# Designing a minibinder against the Lcl C-terminal domain-containing protein of Labilithrix luteola

Our target is the Lcl C-terminal domain-containing protein from the soil bacterium Labilithrix luteola, possibly just one domain of it.

Target sequence: MMRRTISARLVLLGLVVTLPTLADADADQYVAFNRQDVHITDFHTHLVWDRRVGPVVTFAEATALCAPNARVPTVKELLTLVDETPHPEYDETTGGLVTKMIDRDAFPATPVDAEYWTSSPSSPNYLFTVDFSTGSTATARYNGASLDKRRLRCVRFQK

The site lies mostly between the target's A27 and V48, with R156 joining from near the far end of the chain. Two loop phenylalanines, F33 and F43, offer aromatic surface. Around them sit the strand residues V31, H39, T41, H46 and V48, with acidic D28 at one edge and basic R35 and R156 elsewhere.

The binder is an 80-residue minibinder, and its helices 2 and 3 face this site.

Starting binder sequence: SEREELKLYNLNKIAEINKRGVKALREENGLKPGEKPTSKQEAKAYKEIAKEINAVLEEAGDDADEIYLEALDEFFELAE

Predicted starting complex, target first:
């Protein structure tokens, strides 16, 4: 006779409330309306990401480019895109092999020649950045006389 | 204006598609009132309506990006 430890599923809920589907959610995590969409939805976070990445910009330029319907992600949000499995590929921009730590089907346009802005302060004149070649964080100067330029992926939080 | 009227028309089409998709999501999975769908259930339902949503977006012109984002907001809100 089976115990009413259907609660064993509830023990799994101690980590994630709905997570009998965690492995399946990875296969269905990123969904777009069609292949031409410039946006993609992460169904784990309900965040909507721009699939495009433009040239390096200052943080002020990044903020303006994302407005009005999007914003620069926080470091926590941007880190959700890091795929811990390294994916080596040829990069025409650098003319060599690079590692990309991101789902390349969901985010095919992800150059790794520079880190990516976040809106999260690391120190008074610096913000955290994410390096998709290593999956790590760094920092960049957003304020003052000597401004850094970094890549940008805009995000819209759905509620 | 004509543009604003077209945008509202397309948003109404999206609303009807979302309502049908979420209704099907809840019925097919036996969700009780107030029960939240799983991420897999949401993603599957979204994929099933995606072709219809895309057809509206192809007709939406310059408003397509805004309509797309509002469609997603509404889908998640209804699916709760």
């Amino acid at each position: 006779m089976m115990r009413r430890t259907i609660s064993a599923r509830l023990v799994l809920l101690g980590l994630v409330v709905t997570l009998p589907t965690l492995a399946d959610a990875d296969a269905d995590q990123y969904v777009a309306f069609n292949r031409q969409d410039v946006h993609i939805t992460d169904f784990h976070t309900h965040l909507v990401w721009d699939r495009r990445v433009g040239p390096v910009v200052t943080f002020a330029e990044a903020t303006a480019l994302c407005a009005p319907n999007a914003r620069v992600p926080t470091v926590k949000e941007l880190l959700t895109l890091v795929d811990e499995t390294p994916h080596p590929e040829y990069d025409e921009t650098t003319g060599g092999l690079v590692t990309k730590m991101i789902d390349r089907d969901a985010f095919p346009a992800t150059p790794v020649d520079a880190e990516y802005w976040t809106s999260s302060p690391s120190s008074p004149n610096y913000l955290f950045t994410v390096d998709f070649s290593t999956g790590s964080t760094a920092t960049a100067r957003y304020n003052g006389a000597s401004l850094d330029k970094r890549r940008l992926r805009c995000v819209r939080f759905q509620k | 204006s004509e543009r604003e009227e077209l945008k509202l028309y397309n948003l109404n089409k999206i609303a009807e598609i979302n309502k049908r998709g979420v209704k099907a999501l809840r019925e097919e999975n036996g969700l009780k009132p107030g029960e939240k769908p799983t991420s897999k259930q949401e993603a599957k339902a979204y994929k099933e309506i995606a072709k219809e949503i895309n057809a509206v977006l192809e007709e939406a012109g310059d408003d397509a990006d805004e309509i797309y984002l509002e469609a997603l907001d509404e889908f998640f809100e209804l699916a709760e």

Everything here, the structures and the verdicts on binding alike, is computed from predicted complexes; nothing has been measured. Each candidate is compared with the parent sequence, meaning the best design so far.

## 1. E42I

We begin on helix 2 of the binder. In the parent sequence, E42 lies against the target's F43 and hydrogen-bonds to its H46. The mutation E42I swaps that acid for a branched, greasy side chain.

This candidate is a poorer predicted binder, so the parent sequence stays as it is. The model doesn't place the variant confidently, so we can't read its new contacts. Isoleucine cannot make the hydrogen bond to H46, which may be part of the cost.

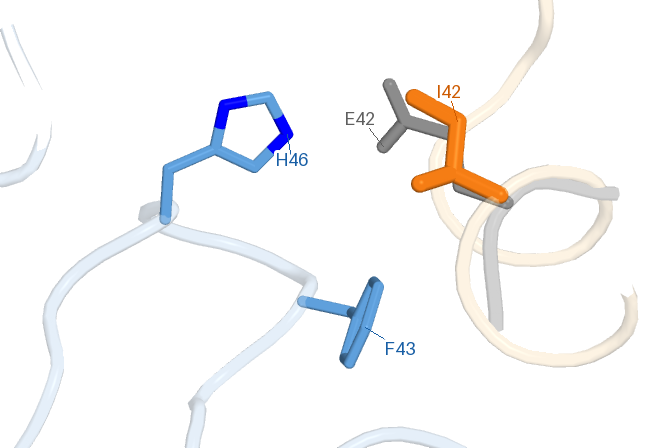
Close-up of E42I laid onto the earlier design's pose, with the old side chain in gray, the new one in orange, and the target's F43 and H46 in blue. Only one of the repeated predictions is pictured each time, with dashes for its possible hydrogen bonds; the text goes by what most predictions agree on, which may be fewer bonds.

## 2. A43S

One residue along helix 2, the binder's A43 rests on the target's F43. The mutation A43S adds a single hydroxyl group and very little bulk.

This one is expected to help, and S43 enters the parent sequence. The serine still rests on F43 and now hydrogen-bonds to the backbone of the target's D28. Nearby, binder K40 reaches A27 and K47 touches D28. Helix 3 pays something: D65 loses H39, and both L69's backbone hydrogen bond and D73's salt bridge to R156 disappear. A likely reason for the gain is the new hydrogen bond from a side chain that remains small.

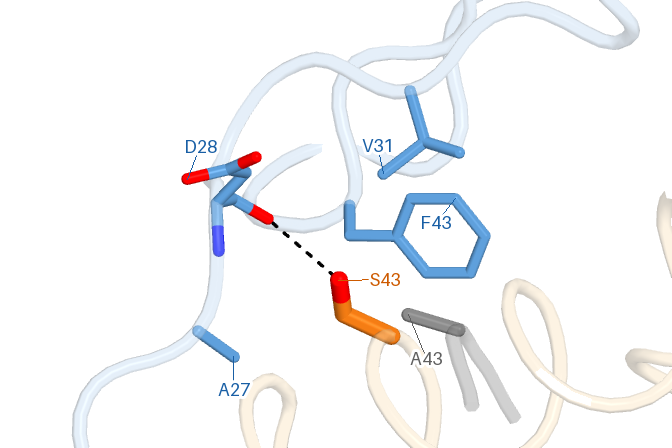
Close-up of A43S with the target's A27, D28, V31 and F43.

## 3. K40R + L72G + F76L

Now three mutations at once. On helix 2, binder K40 forms a salt bridge with the target's D26 and lies on A27. On helix 3, L72 only grazes T41, V48 and Q158, while F76 covers T41, F43 and H46. K40R keeps the positive charge, L72G removes a side chain, and F76L trades an aromatic ring for a smaller greasy group.

The candidate is a far poorer predicted binder, and none of the three is kept. No trustworthy pose comes back, so the new contacts are unknown. Lost greasy surface on helix 3 is a plausible cause, but this trio can't tell us which mutation does the damage.

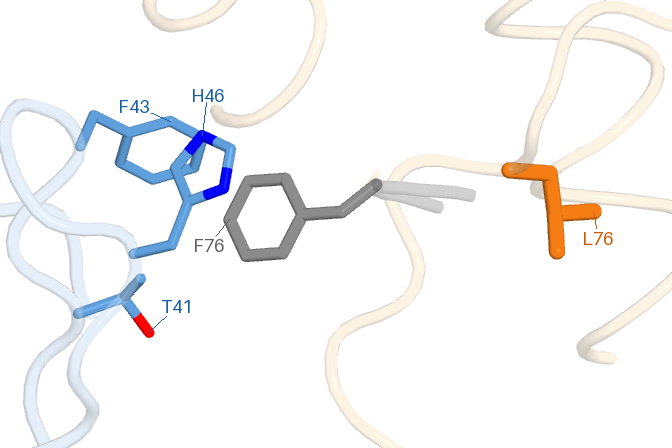
Close-up of F76L laid onto the earlier design's pose, with the target's T41, F43 and H46.

## 4. K40A

Here is K40 by itself. The parent lysine still pairs with the target's D26 and lies on A27. K40A cuts the side chain back to a methyl group, giving up the charge. What would you guess?

The prediction improves, and A40 joins the parent sequence. Yet A40 makes no lasting contact with the target, so the contacts don't explain the gain. What we can say is that the salt bridge to D26 does not appear to be needed.

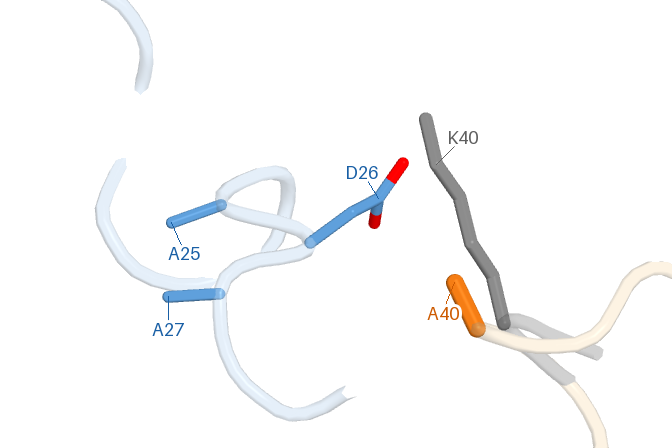
Close-up of K40A with the target's A25, D26 and A27.

## 5. L69F

On helix 3, binder L69 sits against the target's V48 and R156. The mutation L69F keeps the position nonpolar but makes it larger and aromatic.

The outcome is level with the parent sequence, which keeps its leucine. F69 holds on to V48 and R156 and adds H39. The extra reach brings no predicted gain here, perhaps because leucine already meets the need for a greasy group.

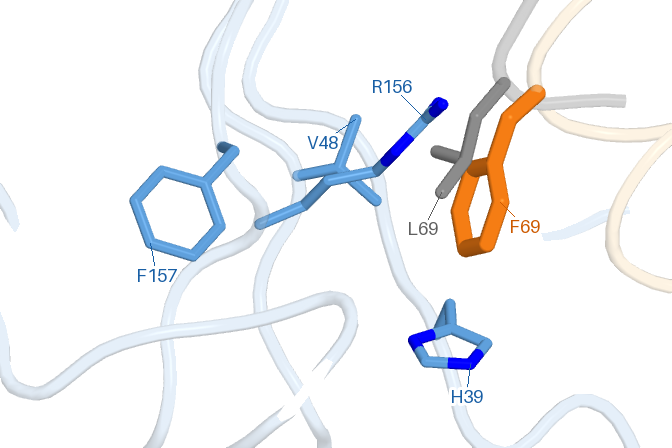
Close-up of L69F with the target's H39, V48, R156 and F157.

## 6. E42L + S43A + G61D

Another set of three. Binder E42 lies on the target's F43 and hydrogen-bonds to H46; S43 hydrogen-bonds to the backbone of D28 and rests on F43; G61, in a loop, has no lasting contact. E42L makes position 42 greasy, S43A takes the hydroxyl away again, and G61D puts a negative charge in the loop.

Together they are expected to hurt badly, and the parent sequence is unchanged. The variant has no reliable pose to inspect. Losing the serine's hydrogen bond may contribute, but the three effects cannot be separated.

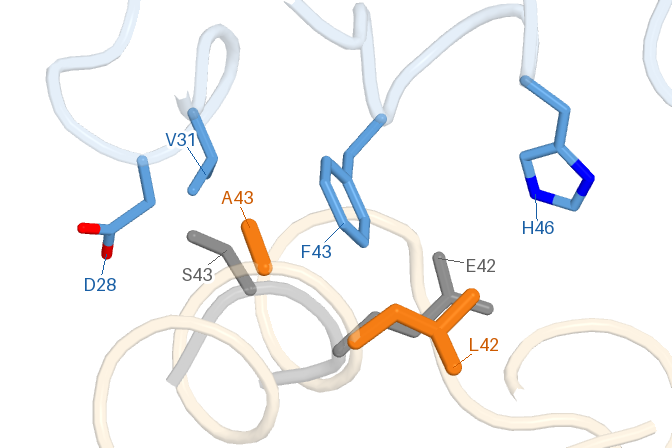
Close-up of S43A and E42L with the target's D28, V31, F43 and H46.

## 7. E42L + L69F + D73R

E42L returns in different company. Binder E42 still touches the target's F43 and H46, L69 sits on V48 and R156, and D73 leans on K159. Alongside E42L, L69F brings back the aromatic ring and D73R reverses a charge.

This combination is a better predicted binder, and all three mutations are carried forward. L42 now lies on F43 and H46. F69 covers H39, V48, R156 and F157, and R73 moves onto F157. More nonpolar surface against the target is a reasonable explanation for the set as a whole. L69F made no difference alone, and neither E42L nor D73R has been tried alone, so no single mutation earns the credit.

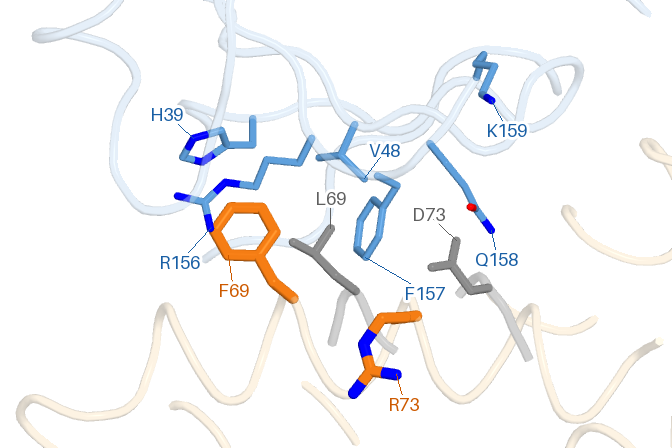
Close-up of L69F and D73R with the target's H39, V48, R156, F157, Q158 and K159.

## 8. S39M + L42W + K47F

Three mutations on helix 2. Binder S39 hydrogen-bonds to the backbone of the target's F43 and touches H44. L42 covers F43 and H46. K47 forms a salt bridge with D28 and lies on V31. S39M, L42W and K47F make all three side chains large and nonpolar.

The predicted result is far worse, and the parent sequence stands. Again the model gives no dependable pose. K47F removes the positive charge that faces D28, which could matter, but size and crowding are equally open explanations for the group.

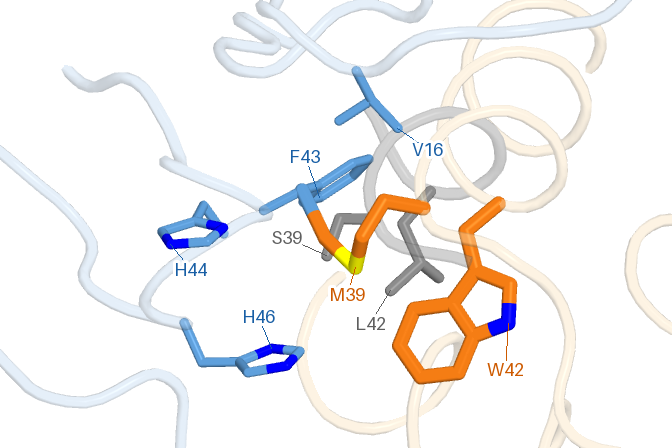
Close-up of S39M and L42W with the target's V16, F43, H44 and H46.

## 9. Y46W

Binder Y46, in the middle of helix 2, touches both of the target's phenylalanines, F33 and F43. The mutation Y46W exchanges one aromatic side chain for a larger one.

It is expected to help, so W46 becomes part of the parent sequence. The tryptophan itself now covers F43 only. Around it, L57 picks up F33 and L72 picks up T41, while A50 lets go of F33. Tryptophan's broad aromatic surface probably suits F43, with neighbors making up for the contact it gives away.

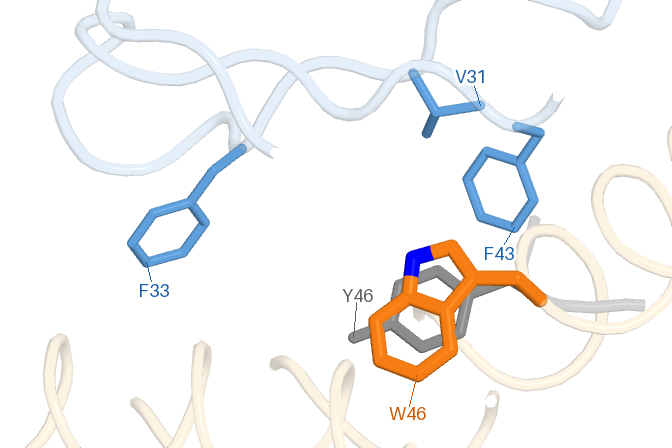
Close-up of Y46W with the target's V31, F33 and F43.

## 10. Y68R

Back to helix 3, where binder Y68 rests on the target's F33. The mutation Y68R replaces an aromatic ring with a long, positively charged chain.

The prediction barely moves, and the parent sequence keeps Y68. R68 still lies on F33 and gains a salt bridge with D37. W46 and L72 also reach F33, and N54 hydrogen-bonds to that residue's backbone. In exchange, L57 loses R35, and so does E58, whose salt bridge breaks. One charge pair gained against one lost may explain the near balance.

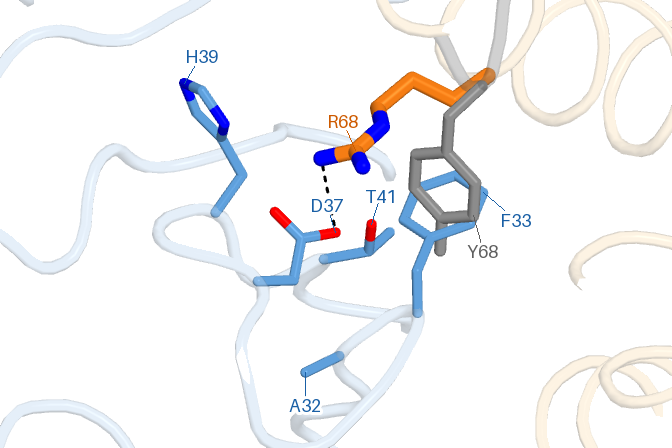
Close-up of Y68R with the target's A32, F33, D37, H39 and T41.

## 11. L72S

Binder L72, on helix 3, lies on the target's T41. The mutation L72S makes this spot both smaller and polar.

The candidate is a much poorer predicted binder, and L72 stays. S72 has only marginal contact with T41, V48 and Q158. W46 gains V31 and F33, and A50 gains F33, but S39 loses H44, and L57 and E58 both lose R35. The likely problem is that serine is too small and too polar to replace leucine's greasy surface.

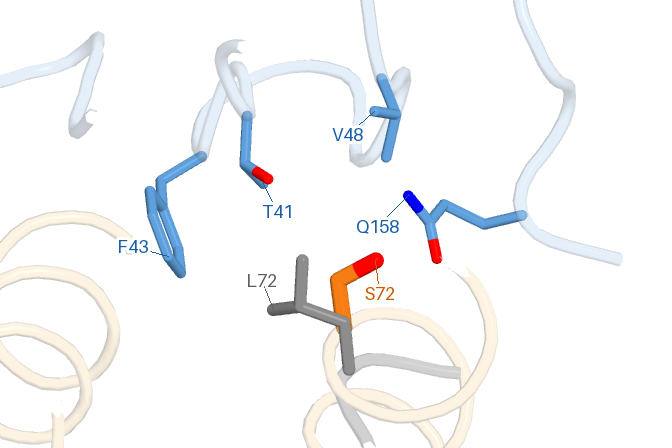
Close-up of L72S with the target's T41, F43, V48 and Q158.

## 12. F76Q

Near the end of helix 3, binder F76 covers the target's T41, F43 and H46. The mutation F76Q puts a polar amide where the ring was.

It is expected to hurt severely, and the parent sequence keeps F76. The model offers no confident placement, so we have no new contacts to discuss. Glutamine has neither the aromatic ring nor the greasy character of phenylalanine, and that is the probable reason.

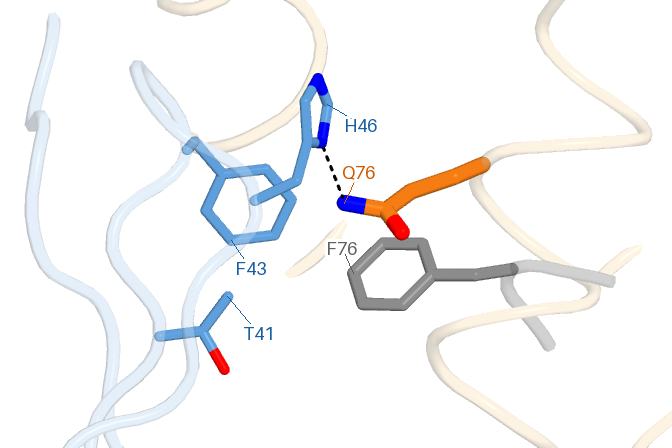
Close-up of F76Q with the target's T41, F43 and H46.

## 13. L57Y

Toward the end of helix 2, binder L57 lies on the target's F33 and R35. The mutation L57Y brings in a larger aromatic side chain.

There is no real change in predicted binding, and leucine remains. Y57 keeps F33 but leaves R35, and E58's salt bridge with R35 is lost too. Meanwhile W46 reaches V31, and A50 and I53 both reach F33. Either side chain can lie against an aromatic residue, which may be why the two come out even.

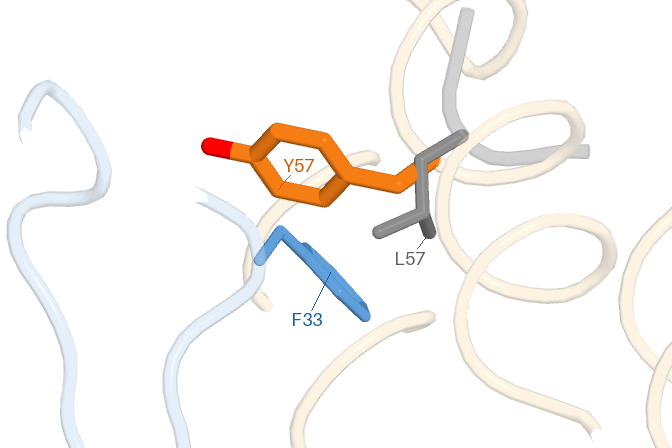
Close-up of L57Y, with the old binder laid onto the new pose, and the target's F33.

## 14. S39Y

At the start of helix 2, binder S39 hydrogen-bonds to the backbone of the target's F43 and touches H44. The mutation S39Y offers much more surface.

Predicted binding is about the same, so the parent sequence holds. Y39 spreads over D28, Q29, F43 and H44, but the hydrogen bond to F43 is gone, as is the salt bridge between E58 and R35. Added contact may simply be offsetting those losses.

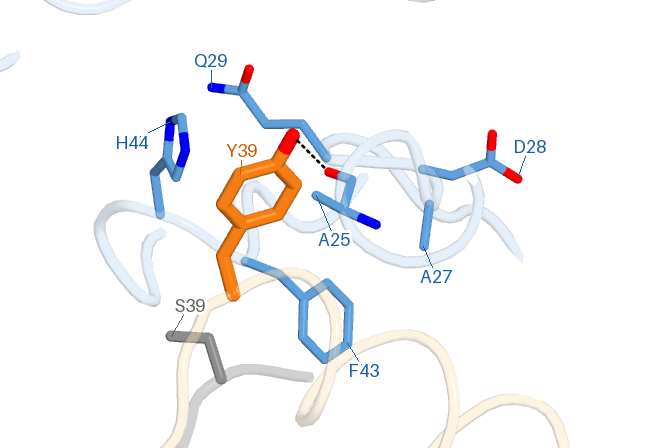
Close-up of S39Y with the target's A25, A27, D28, Q29, F43 and H44.

## 15. S39A

The same position, in the other direction. S39A removes the hydroxyl that bonds to the backbone of the target's F43, leaving a side chain that can still touch H44.

Once more the result is a tie, and serine stays. A39 does keep H44. L57's contact and E58's salt bridge, both with R35, drop out. It seems that the hydrogen bond from S39 adds little to the prediction.

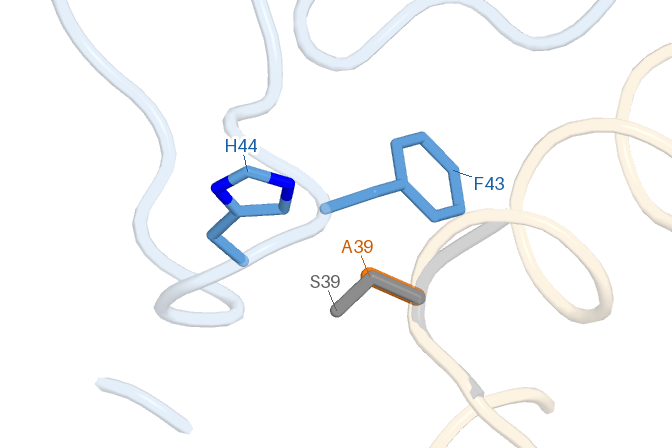
Close-up of S39A, with the old binder laid onto the new pose, and the target's F43 and H44.

## 16. S43V

We return to binder S43, which hydrogen-bonds to the backbone of the target's D28 and rests on F43. The mutation S43V gives up the hydroxyl for a compact, greasy side chain.

The candidate matches the parent sequence without beating it, so S43 is retained. V43 lies on D28, V31 and F43. S39 shifts its hydrogen bond from F43's backbone to D28's, A40 touches D28, and K47 loses its salt bridge there. Extra nonpolar contact probably pays for the lost polar ones.

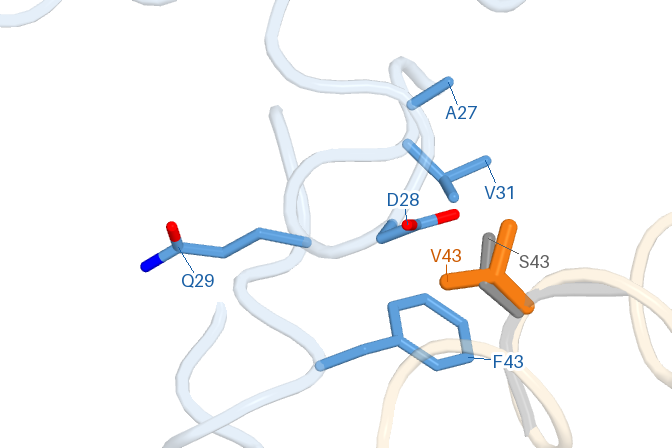
Close-up of S43V, with the old binder laid onto the new pose, and the target's A27, D28, Q29, V31 and F43.

## 17. S43Q

Position 43 again, with the same serine contacts to D28 and F43 at stake. The mutation S43Q stays polar but is considerably longer.

This is a poorer predicted binder, and serine stays. On paper Q43 looks good: it keeps the hydrogen bond to D28's backbone and touches D28, V31 and F43. But the whole pose shifts. I53 gains F33, while L57 and E58 lose R35 and L72 loses T41. The longer side chain may demand room that the helix can find only by moving.

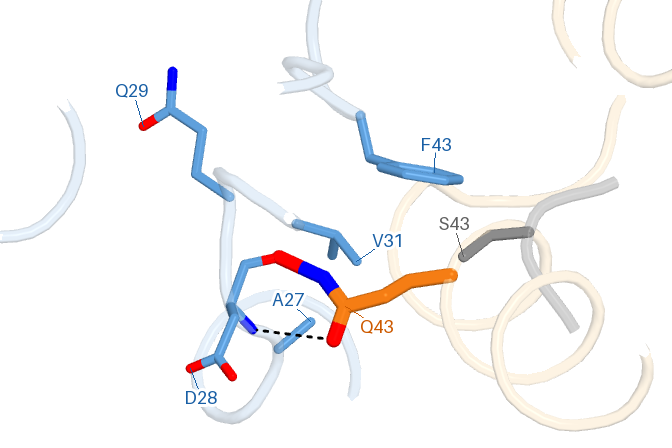
Close-up of S43Q with the target's A27, D28, Q29, V31 and F43.

## 18. K47E

Binder K47 forms a salt bridge with the target's D28 and lies on V31. The mutation K47E reverses its charge.

It is expected to hurt, and the lysine stays. E47 still touches V31, but it now holds a negative charge close to D28, itself negative. Repulsion in place of attraction is the natural inference.

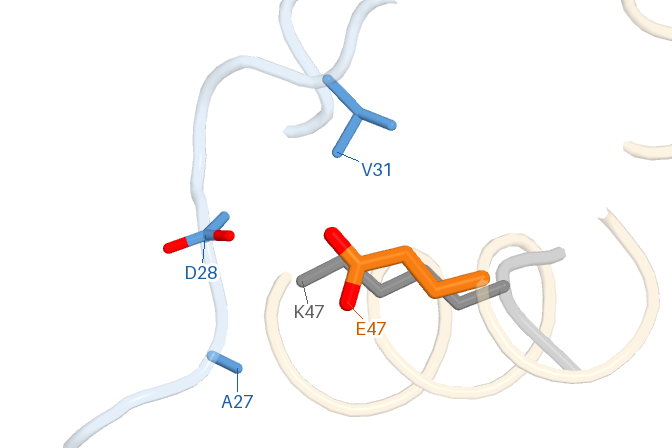
Close-up of K47E with the target's A27, D28 and V31.

## 19. F69E

Last, binder F69 on helix 3, which covers the target's H39, V48 and R156. The mutation F69E puts an acid beside the basic R156. Is a new salt bridge worth a phenylalanine?

The prediction says no, by a wide margin, and F69 stays. E69 does pair with R156, but it loses H39 and V48. N54 gains F33, while L57 and E58 lose R35. One charge pair apparently can't repay the lost greasy surface.

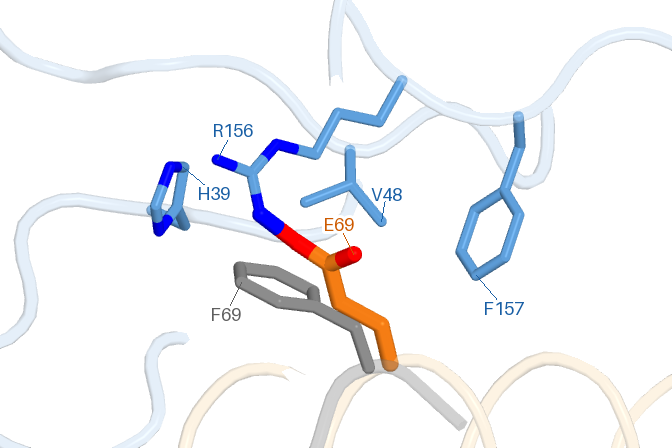
Close-up of F69E with the target's H39, V48, R156 and F157.

## What this target wants from a binder

The best design overall is therefore the parent sequence as it stood after Y46W. It carries K40A, E42L, A43S, Y46W, L69F and D73R, and it is a far better predicted binder than the starting design.

Final binder sequence: SEREELKLYNLNKIAEINKRGVKALREENGLKPGEKPTSAQLSKAWKEIAKEINAVLEEAGDDADEIYFEALREFFELAE

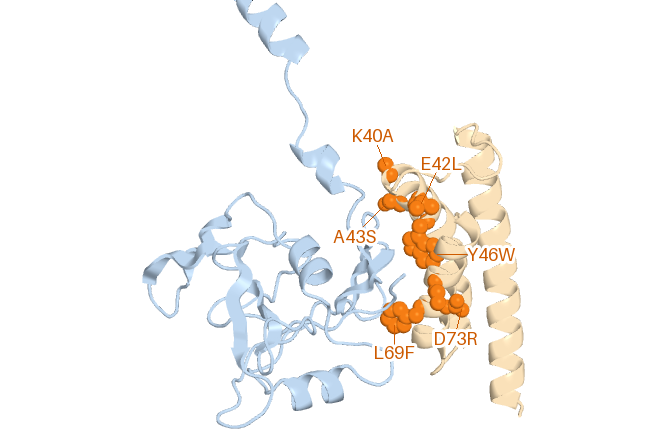
The whole final complex, with the target in pale blue, the binder in pale orange, and the side chains that differ from the start as orange spheres.

The predictions favor a greasy face on helix 3. Position 76 wants phenylalanine over the target's T41, F43 and H46, and glutamine there is very costly. Position 72 wants leucine near T41, not serine. Position 69 accepts leucine or phenylalanine against V48 and R156, but not glutamate, even though it pairs with R156.

On helix 2, position 46 favors a large aromatic against F43, tryptophan over tyrosine. Position 47 should be positive, facing D28, and a negative charge there is best avoided. Position 43 suits a compact side chain: serine improves on alanine, valine equals serine, and the longer glutamine does worse. Position 40 does not need its lysine.

Other positions are more forgiving. Serine, alanine and tyrosine come out level at 39, leucine and tyrosine at 57, and tyrosine and arginine at 68. The salt bridge between binder E58 and the target's R35 vanishes in several candidates that do just as well, so it looks dispensable.

Some doubt remains. Isoleucine at 42 is unfavorable, whereas leucine at 42 and arginine at 73 succeed only as part of a combination, so their separate worth is unknown. For a next design, the predictions favor protecting the nonpolar face of helix 3 first, then keeping W46, K47 and a compact residue at 43.